Interviewer: This site on the transcriptional regulator MraZ mixes exposed hydrophobic side chains with positive charges and polar loops. A binder has to cover the greasy parts without stranding polar groups away from water.

The target sequence is: MRFNGQNKCTLDANGRIKLPPYMMFAFGTTGNQGVVFYCLPEGCIAIFPVEQWEVYCRQMDSESDMVLADPAQRRQRRRIGAMSQSDVISNQGRVTLPTSMREFFGFEAGDEMMIVGARTWVEVWKVEDWEREMKAMGESEPGRA

The starting minibinder, 91 residues long, is: MLTNQEAKDVFDEEVENGGALSPEELAELLARLEASGIYANFTASNFSEEYLEESYEWFRRERARSRNPAKILFFSFLVRFLARLLAEKRQ

Here is the predicted structure of the unmutated complex.
Amino acid sequence: MRFNGQNKCTLDANGRIKLPPYMMFAFGTTGNQGVVFYCLPEGCIAIFPVEQWEVYCRQMDSESDMVLADPAQRRQRRRIGAMSQSDVISNQGRVTLPTSMREFFGFEAGDEMMIVGARTWVEVWKVEDWEREMKAMGESEPGRA
Amino acid sequence: MLTNQEAKDVFDEEVENGGALSPEELAELLARLEASGIYANFTASNFSEEYLEESYEWFRRERARSRNPAKILFFSFLVRFLARLLAEKRQ
């Protein structure tokens, strides 16, 4: 199953969101409910299945034994490690968004959030930020004259 | 012969967009995916009864709203699957 669609939710007092049931099943087809949170520069928290995160990490890794000598590869590894955090989905279908990431994006308890499928991962946005992103995507489509 | 990943990609595309596959082909593909073990982590012990009930009702409603044959087939499978997990949970 792929991650599709958009669903509104509320960020609760403990920094948790509830995943729609079909997204829970999509996560479960990739393993043991493990997830990785990662900050995306567009202004959202991405939620990856652990197995998919490992695929992306391998794609970004150098196969060279010279990783320690390459400043660009050290910077990339540092970003991946520092801007990611692991967790598991609860038996009630909830995930706790990391406090540091919520603070970074200004996500506060009671905010209306948008949970967006990105085919192989999920994104969590404030609704108003998602509305700006949707407008930007529409403006880039061909034939918009 | 499709690999299990290729079969998953084809089925996911049919659920997402609809396509050219017949109901028989869709059912065969779903049966193959189930036999591959991709749903094995969905057990009664991994989820609360309340969440299983909520999920059951959610997929029932989404099935009723669906016009895509692949979605109807898949949601029907999930409804039956969740009903079985609920029966196990309530023992």
């Amino acid at each position: 199953m792929r991650f599709n669609g958009q669903n509104k939710c509320t960020l609760d007092a403990n920094g948790r969101i509830k995943l729609p049931p079909y997204m829970m099943f999509a996560f479960g087809t990739t393993g043991n409910q493990g997830v990785v949170f990662y900050c995306l520069p567009e202004g959202c928290i991405a939620i990856f299945p652990v197995e998919q995160w490992e695929v992306y990490c391998r794609q970004m890794d150098s196969e060279s034994d010279m990783v320690l000598a390459d400043p660009a590869q050290r910077r990339q590894r540092r970003r991946i490690g520092a801007m990611s955090q692991s967790d598991v989905i609860s038996n009630q279908g909830r995930v706790t968004l990391p406090t540091s990431m919520r603070e970074f994006f200004g996500f506060e308890a009671g905010d209306e959030m948008m949970i967006v499928g990105a085919r192989t991962w999920v994104e969590v946005w404030k609704v108003e930020d998602w509305e700006r992103e949707m407008k930007a995507m529409g403006e880039s489509e061909p034939g918009r004259a | 012969m499709l690999t299990n990943q290729e079969a998953k990609d084809v089925f996911d595309e049919e659920v997402e967009n609809g396509g050219a596959l017949s109901p028989e082909e869709l059912a065969e593909l779903l049966a193959r995916l189930e036999a591959s073990g991709i749903y094995a982590n969905f057990t009664a012990s991994n989820f609360s009864e309340e969440y299983l009930e909520e999920s059951y009702e959610w997929f029932r409603r989404e099935r009723a709203r669906s016009r895509n044959p692949a979605k109807i087939l898949f949601f029907s499978f999930l409804v039956r699957f969740l009903a079985r997990l609920l029966a196990e949970k309530r023992q």

What kind of evidence do we have?

Designer: Every structure and outcome here is computed, and none is measured. Each step mutates the working design, meaning the best so far, and is compared with it.

Interviewer: We begin with binder Asn46 to Lys, in a loop that grazes target Asn91. What happens?

Designer: Predicted binding is essentially unchanged, so Asn46 stays. The lysine only brushes target Gln33 and Asn91, probably too lightly to matter.

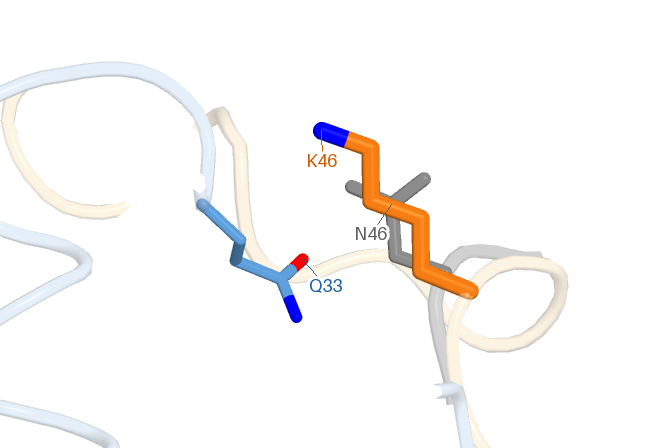
Asn46 to Lys near target Gln33, with the old side chain gray, the new one orange and target residues blue. These views use one predicted model apiece and draw its polar contacts as dashes; the text counts only contacts that most of the models share.

Interviewer: In helix 1, Asp9 to Thr comes with Asp12 to Glu. The Asp9 backbone hydrogen-bonds to target Arg2, while Asp12 bonds to the target's Met1 backbone and rests against both residues.

Designer: The pair is predicted to weaken binding and is dropped. No reliable pose emerges, and neither mutation can be singled out.

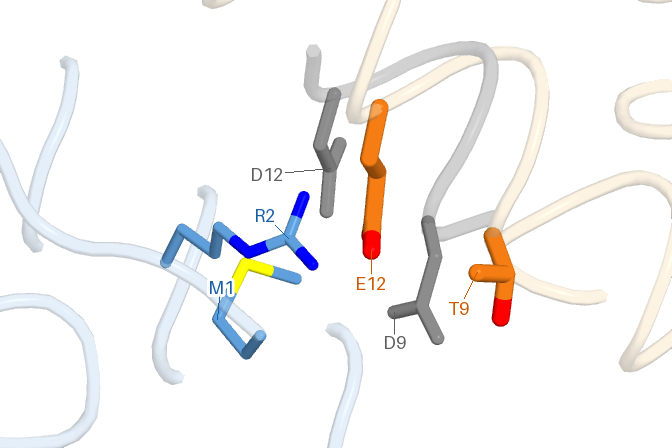
Asp9 to Thr and Asp12 to Glu, with target Met1 and Arg2.

Interviewer: What about Ser55 to Pro, where helix 3 meets target Pro21?

Designer: It is predicted to destabilize the complex, so serine stays. The new placement is uncertain, but proline lacks a backbone NH and may distort the helix.

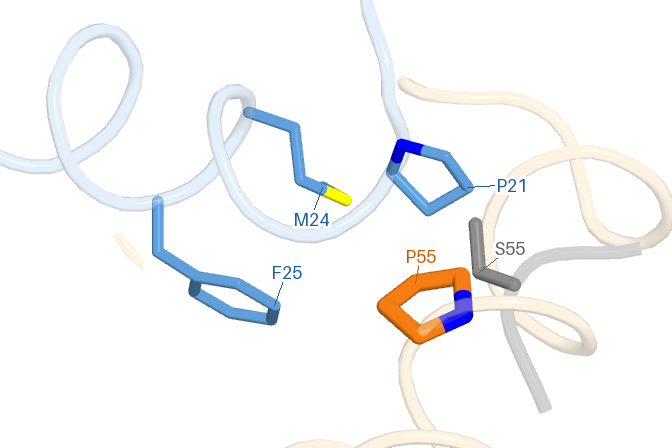
Ser55 to Pro beside target Pro21, Met24 and Phe25.

Interviewer: In the same helix, Phe59 lies against target Pro21, Tyr22 and Phe25. How does Phe59 to Gln fare?

Designer: The modelled interaction gets weaker, with no dependable pose. A polar amide is presumably a poor substitute for a ring among these hydrophobic neighbours.

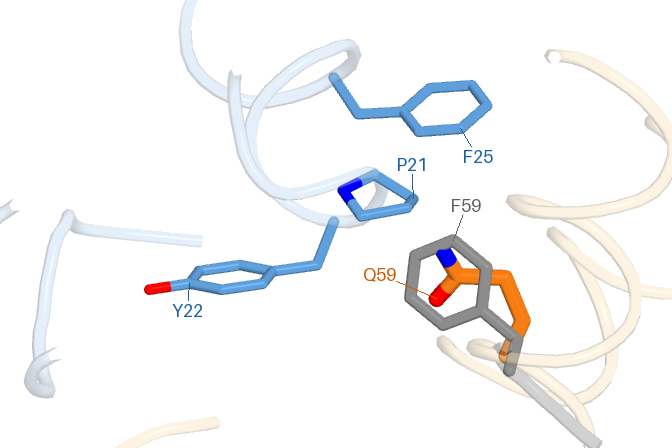
Phe59 to Gln with target Pro21, Tyr22 and Phe25.

Interviewer: And Phe74 to Leu, where helix 4 touches target Met1?

Designer: This variant is predicted to bind more tightly and becomes the working design. Leucine still touches Met1, while binder Ile38 gains contact with target Thr29, and binder Phe75 with target Tyr22. The smaller side chain may let neighbouring surfaces settle closer.

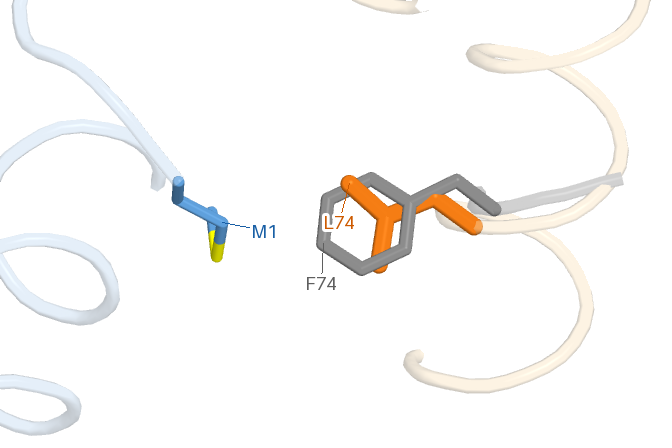
Phe74 to Leu next to target Met1.

Interviewer: The next step pairs Glu16 to Tyr with Leu82 to Val. Glu16, in helix 1, forms salt bridges with target Arg2 and Arg119; Leu82, in helix 4, contacts target Phe25.

Designer: Together they are predicted to impair binding, and neither is kept. Tyrosine lies against target Asn4, and valine still reaches Phe25. Losing the salt bridges is a plausible cost, though valine could contribute.

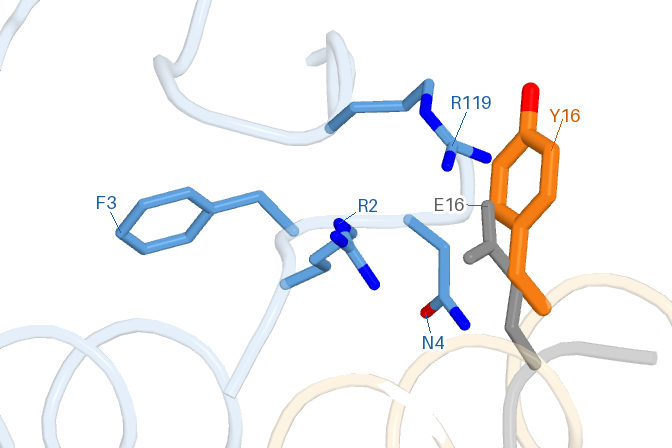
Glu16 to Tyr with target Arg2, Phe3, Asn4 and Arg119.

Interviewer: The binder's loop residue Phe47 sits against target Met24, Gln33 and Asn91. What does Phe47 to Glu do?

Designer: It is predicted to destabilize the complex severely. No trustworthy pose results, but replacing the ring with a carboxylate probably sacrifices packing and puts charge where water is scarce.

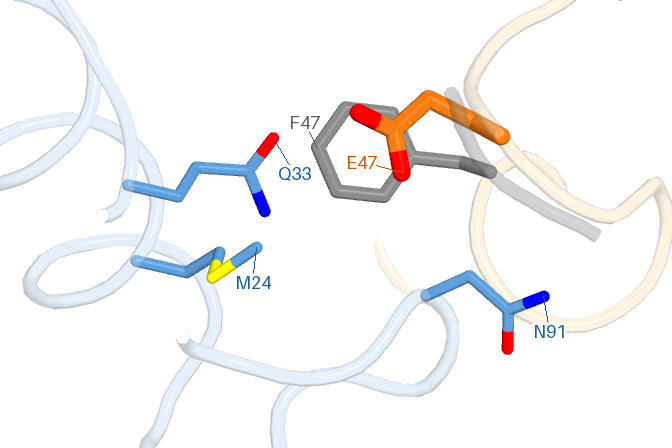
Phe47 to Glu, laid onto the earlier design's pose, with target Met24, Gln33 and Asn91.

Interviewer: How about Glu13 to Trp? This helix 1 glutamate pairs with target Arg2 and Arg119.

Designer: That design is predicted to bind more weakly. Tryptophan finds no lasting contact, and although binder Asp9 picks up a salt bridge to Arg2, it apparently cannot make up for the lost charge pairing.

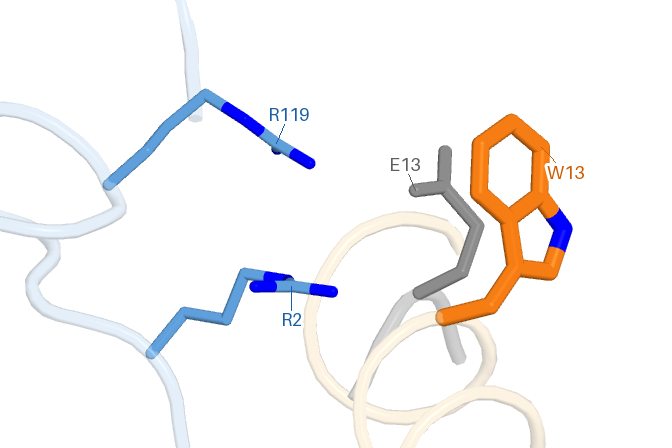
Glu13 to Trp with target Arg2 and Arg119.

Interviewer: Next is Asn41 to Asp. This loop asparagine hydrogen-bonds to the backbone of target Gly28 and Gly31.

Designer: The mutation is predicted to weaken binding. Aspartate merely skims Gly31, likely because its side chain cannot donate hydrogen bonds to backbone carbonyls as an amide can.

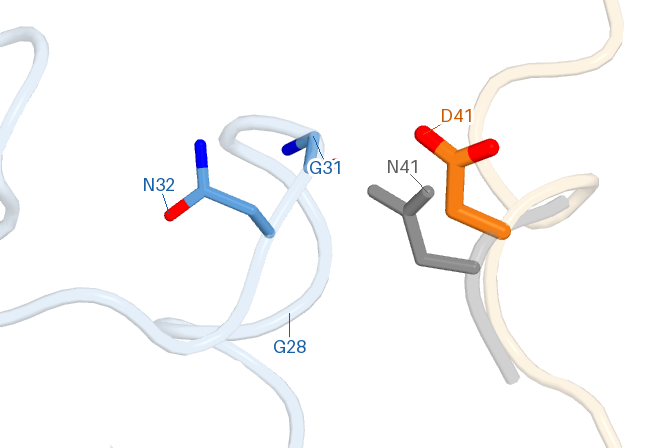
Asn41 to Asp near target Gly28, Gly31 and Asn32.

Interviewer: In helix 3, Tyr51 to Met comes with Ser55 to Ile. The tyrosine contacts target Lys18, Met24, Gln92 and Gly93, and the serine meets target Pro21.

Designer: The modelled interaction gets stronger, and both join Leu74 in the working design. Met51 keeps the tyrosine's partners except Gly93, while Ile55 spans target Pro21, Met24 and Phe25. Fuller hydrophobic coverage may outweigh the hydrogen bonds lost at binder Asp12 and Asn41, but the credit belongs to the pair.

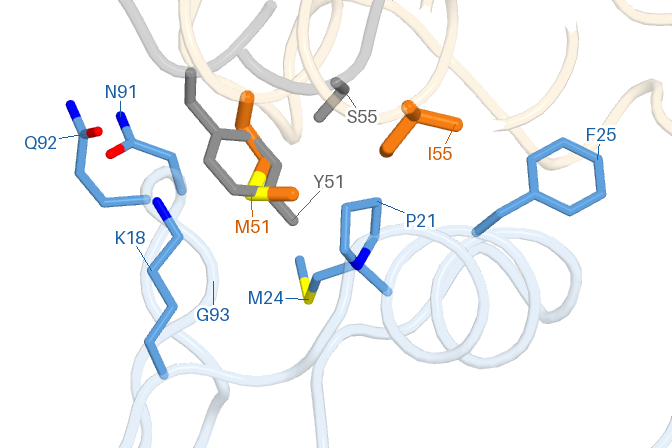
Tyr51 to Met and Ser55 to Ile, with target residues including Lys18, Pro21, Met24, Phe25 and Gln92.

Interviewer: What of Asn41 to Phe with Leu78 to Met? Asn41 now only grazes the target from Gly28 to Gly31, and Leu78, in helix 4, touches target Phe25.

Designer: They are predicted to impair binding greatly and are discarded. Without a credible pose, contacts cannot explain why or separate the two.

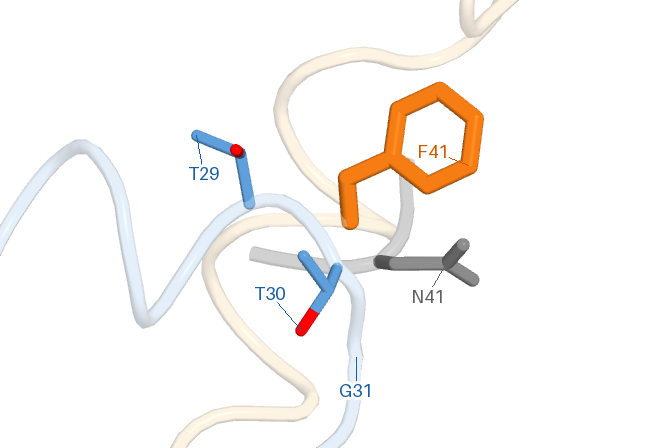
Asn41 to Phe beside target Thr29, Thr30 and Gly31.

Interviewer: The binder's loop residue Ser48 hydrogen-bonds to target Asn91, backbone to backbone, and also to target Gln92. What follows from Ser48 to Trp?

Designer: The modelled interaction gets much weaker, and the pose is unresolved. Such a close backbone approach probably leaves no room for an indole.

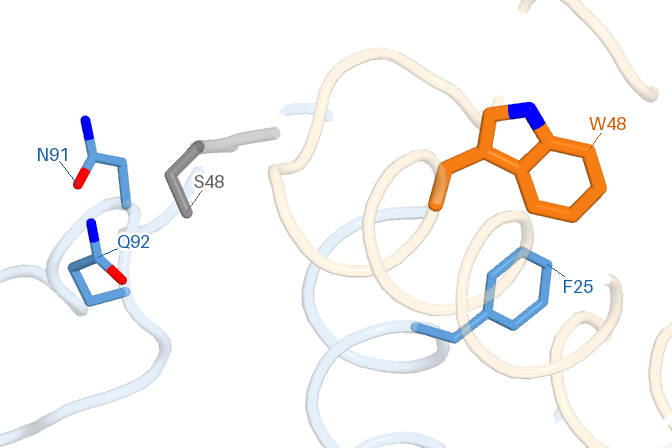
Ser48 to Trp, laid onto the earlier design's pose, with target Phe25, Asn91 and Gln92.

Interviewer: And Phe47 to Tyr? The ring currently contacts target Met24 and Gln33.

Designer: It is predicted to stabilize the complex and is carried forward. Tyrosine keeps those contacts, hydrogen-bonds to Gln33 and the Met24 backbone, and reaches target Ile89, Asn91 and Gly93. Unlike glutamate, it seems to satisfy polar partners while preserving aromatic packing.

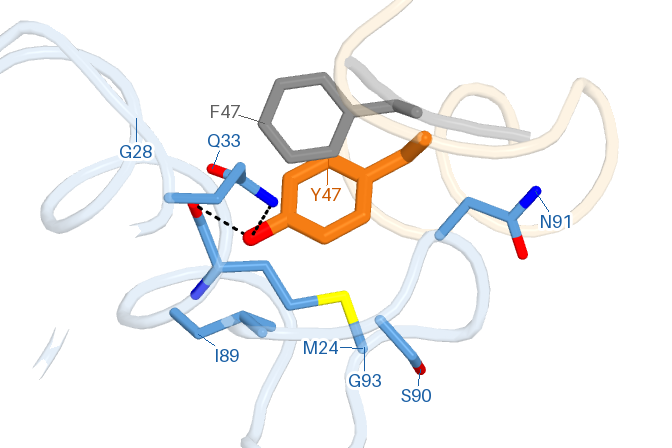
Phe47 to Tyr among target residues including Met24, Gln33, Ile89, Asn91 and Gly93.

Interviewer: The next step is Phe42 to Arg, at a loop position resting on target Phe25 and Gly28.

Designer: This is predicted to weaken binding sharply, so Phe42 stays. Arginine holds no steady contact, suggesting that a flexible, charged side chain cannot replace the ring on this nonpolar surface.

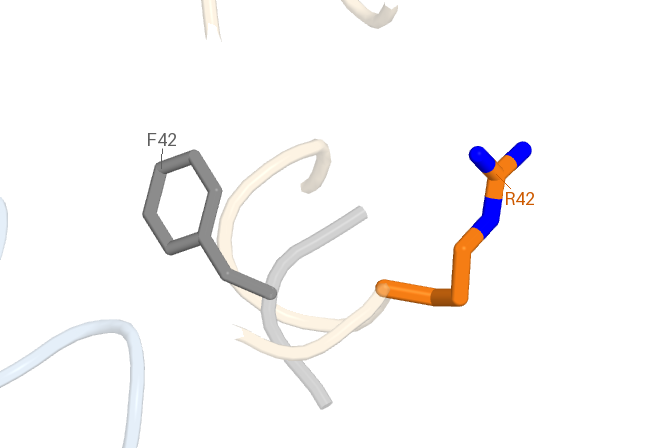
Phe42 to Arg, with the old binder laid onto the new pose and no target residue near enough to draw.

Interviewer: Now take Tyr47 to Lys with Leu82 to Pro. Tyr47 has the network just described, and Leu82 leans on target Phe25.

Designer: The variant is predicted to bind far more weakly. Lysine scarcely reaches target Asn91, and proline has no stable partner. Both the missing ring and a disrupted helix 4 could be responsible.

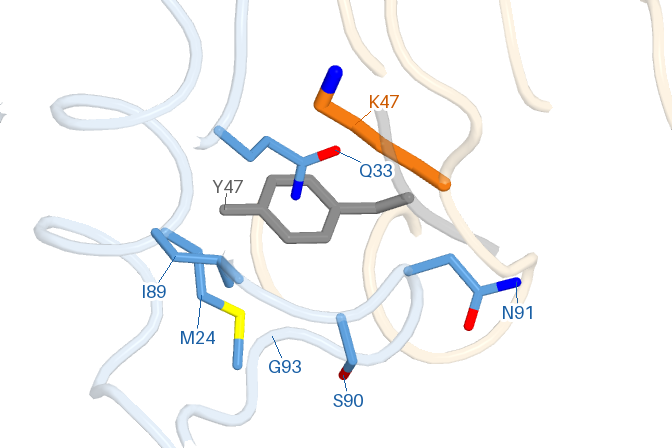
Tyr47 to Lys with target Met24, Gln33, Ile89, Ser90, Asn91 and Gly93.

Interviewer: What about Phe59 to Leu? Here the phenylalanine touches target Met1, Tyr22 and Phe25.

Designer: It is predicted to destabilize the complex greatly. Leucine makes no persistent contact. Taken with the glutamine result, this suggests the position needs a ring's reach and shape as well as hydrophobicity.

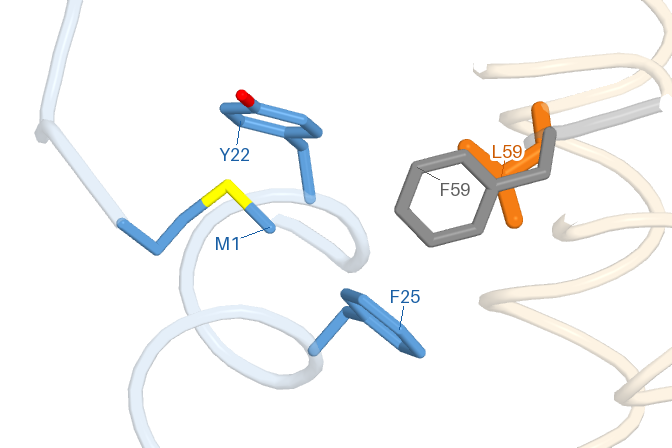
Phe59 to Leu with target Met1, Tyr22 and Phe25.

Interviewer: Then comes Glu16 to Gln with Trp58 to Phe. Glu16 bridges target Arg2 and Arg119, while Trp58, in helix 3, covers target Pro21 and Tyr22.

Designer: The modelled interaction gets far weaker. Glutamine touches Arg2 and bonds to its backbone but forms no salt bridges, and Phe58 keeps the tryptophan's partners. Lost charge, a smaller ring or both may be the cause.

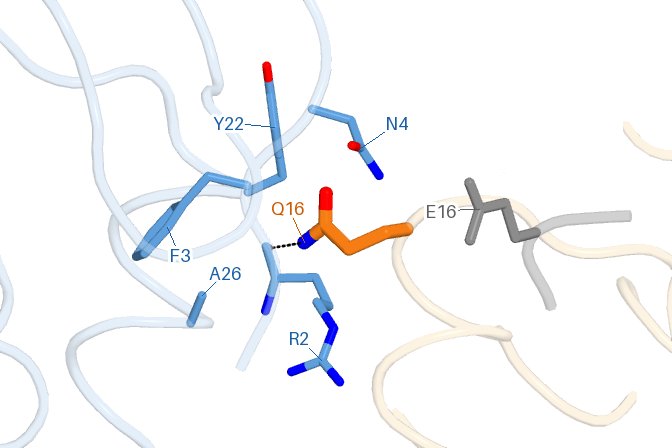
Glu16 to Gln, with the old binder laid onto the new pose, near target Arg2, Phe3, Asn4, Tyr22 and Ala26.

Interviewer: Suppose Trp58 to Phe comes with Asn46 to Asp instead. Asn46 now hydrogen-bonds to target Gln33 through both backbone and side chain.

Designer: That pair is also predicted to impair binding severely. Aspartate keeps the backbone bond but loses the side-chain one, and Phe58 still meets target Pro21 and Tyr22. The shared mutation casts suspicion on the smaller ring, but no variant isolates it.

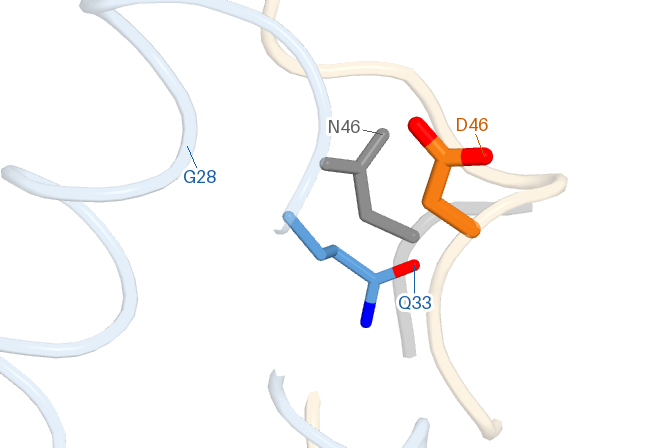
Asn46 to Asp beside target Gly28 and Gln33.

Interviewer: How does Ser48 to Tyr fare, given the serine's bonds to target Asn91 and Gln92?

Designer: It is predicted to weaken binding greatly. Tyrosine lies against target Ser90 and Asn91, but the serine's hydrogen bonds are gone. As with tryptophan, bulk probably pushes the backbones apart.

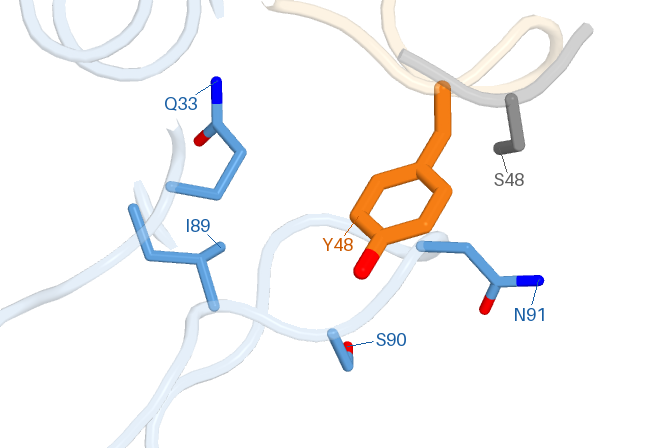
Ser48 to Tyr, with the old binder laid onto the new pose, near target Gln33, Ile89, Ser90 and Asn91.

Interviewer: Where does that leave the working design?

Designer: The overall best carries Phe47 to Tyr, Tyr51 to Met, Ser55 to Ile and Phe74 to Leu. It is predicted to bind far more tightly than the start, with a confidently modelled interface.

Its sequence is: MLTNQEAKDVFDEEVENGGALSPEELAELLARLEASGIYANFTASNYSEEMLEEIYEWFRRERARSRNPAKILLFSFLVRFLARLLAEKRQ

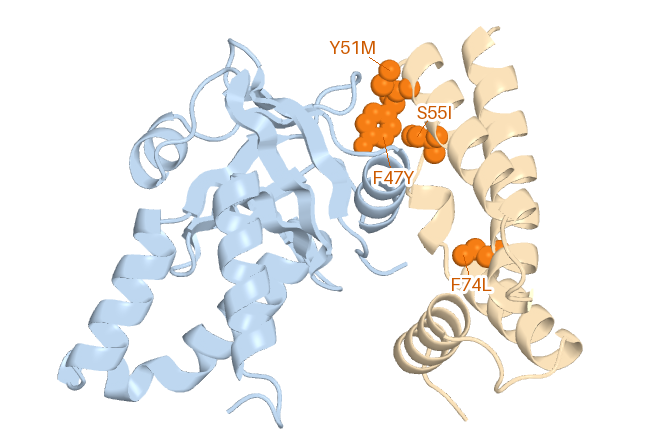
The whole final complex, with the target pale blue, the binder pale orange and side chains that differ from the start as orange spheres.

Interviewer: What does this target want from a binder?

Designer: The predictions favor hydrophobic cover over target Pro21, Tyr22, Met24 and Phe25. The binder supplies it with rings at Phe42 and Phe59, probably the large ring of Trp58, and the Met51 and Ile55 pair, supported by Leu78, Phe81 and Leu82. Leucine is preferred to phenylalanine at 74, perhaps indirectly.

Around that patch, they favor binder Tyr47 for combined packing and hydrogen bonding, a small Ser48 against the target's Asn91 backbone, and an amide at Asn41. Acidic side chains at binder positions 13 and 16 suit target Arg2 and Arg119. The predictions argue against trading the interface rings for charged or smaller side chains, adding bulk at 48, removing those acids, or putting proline into a contacting helix.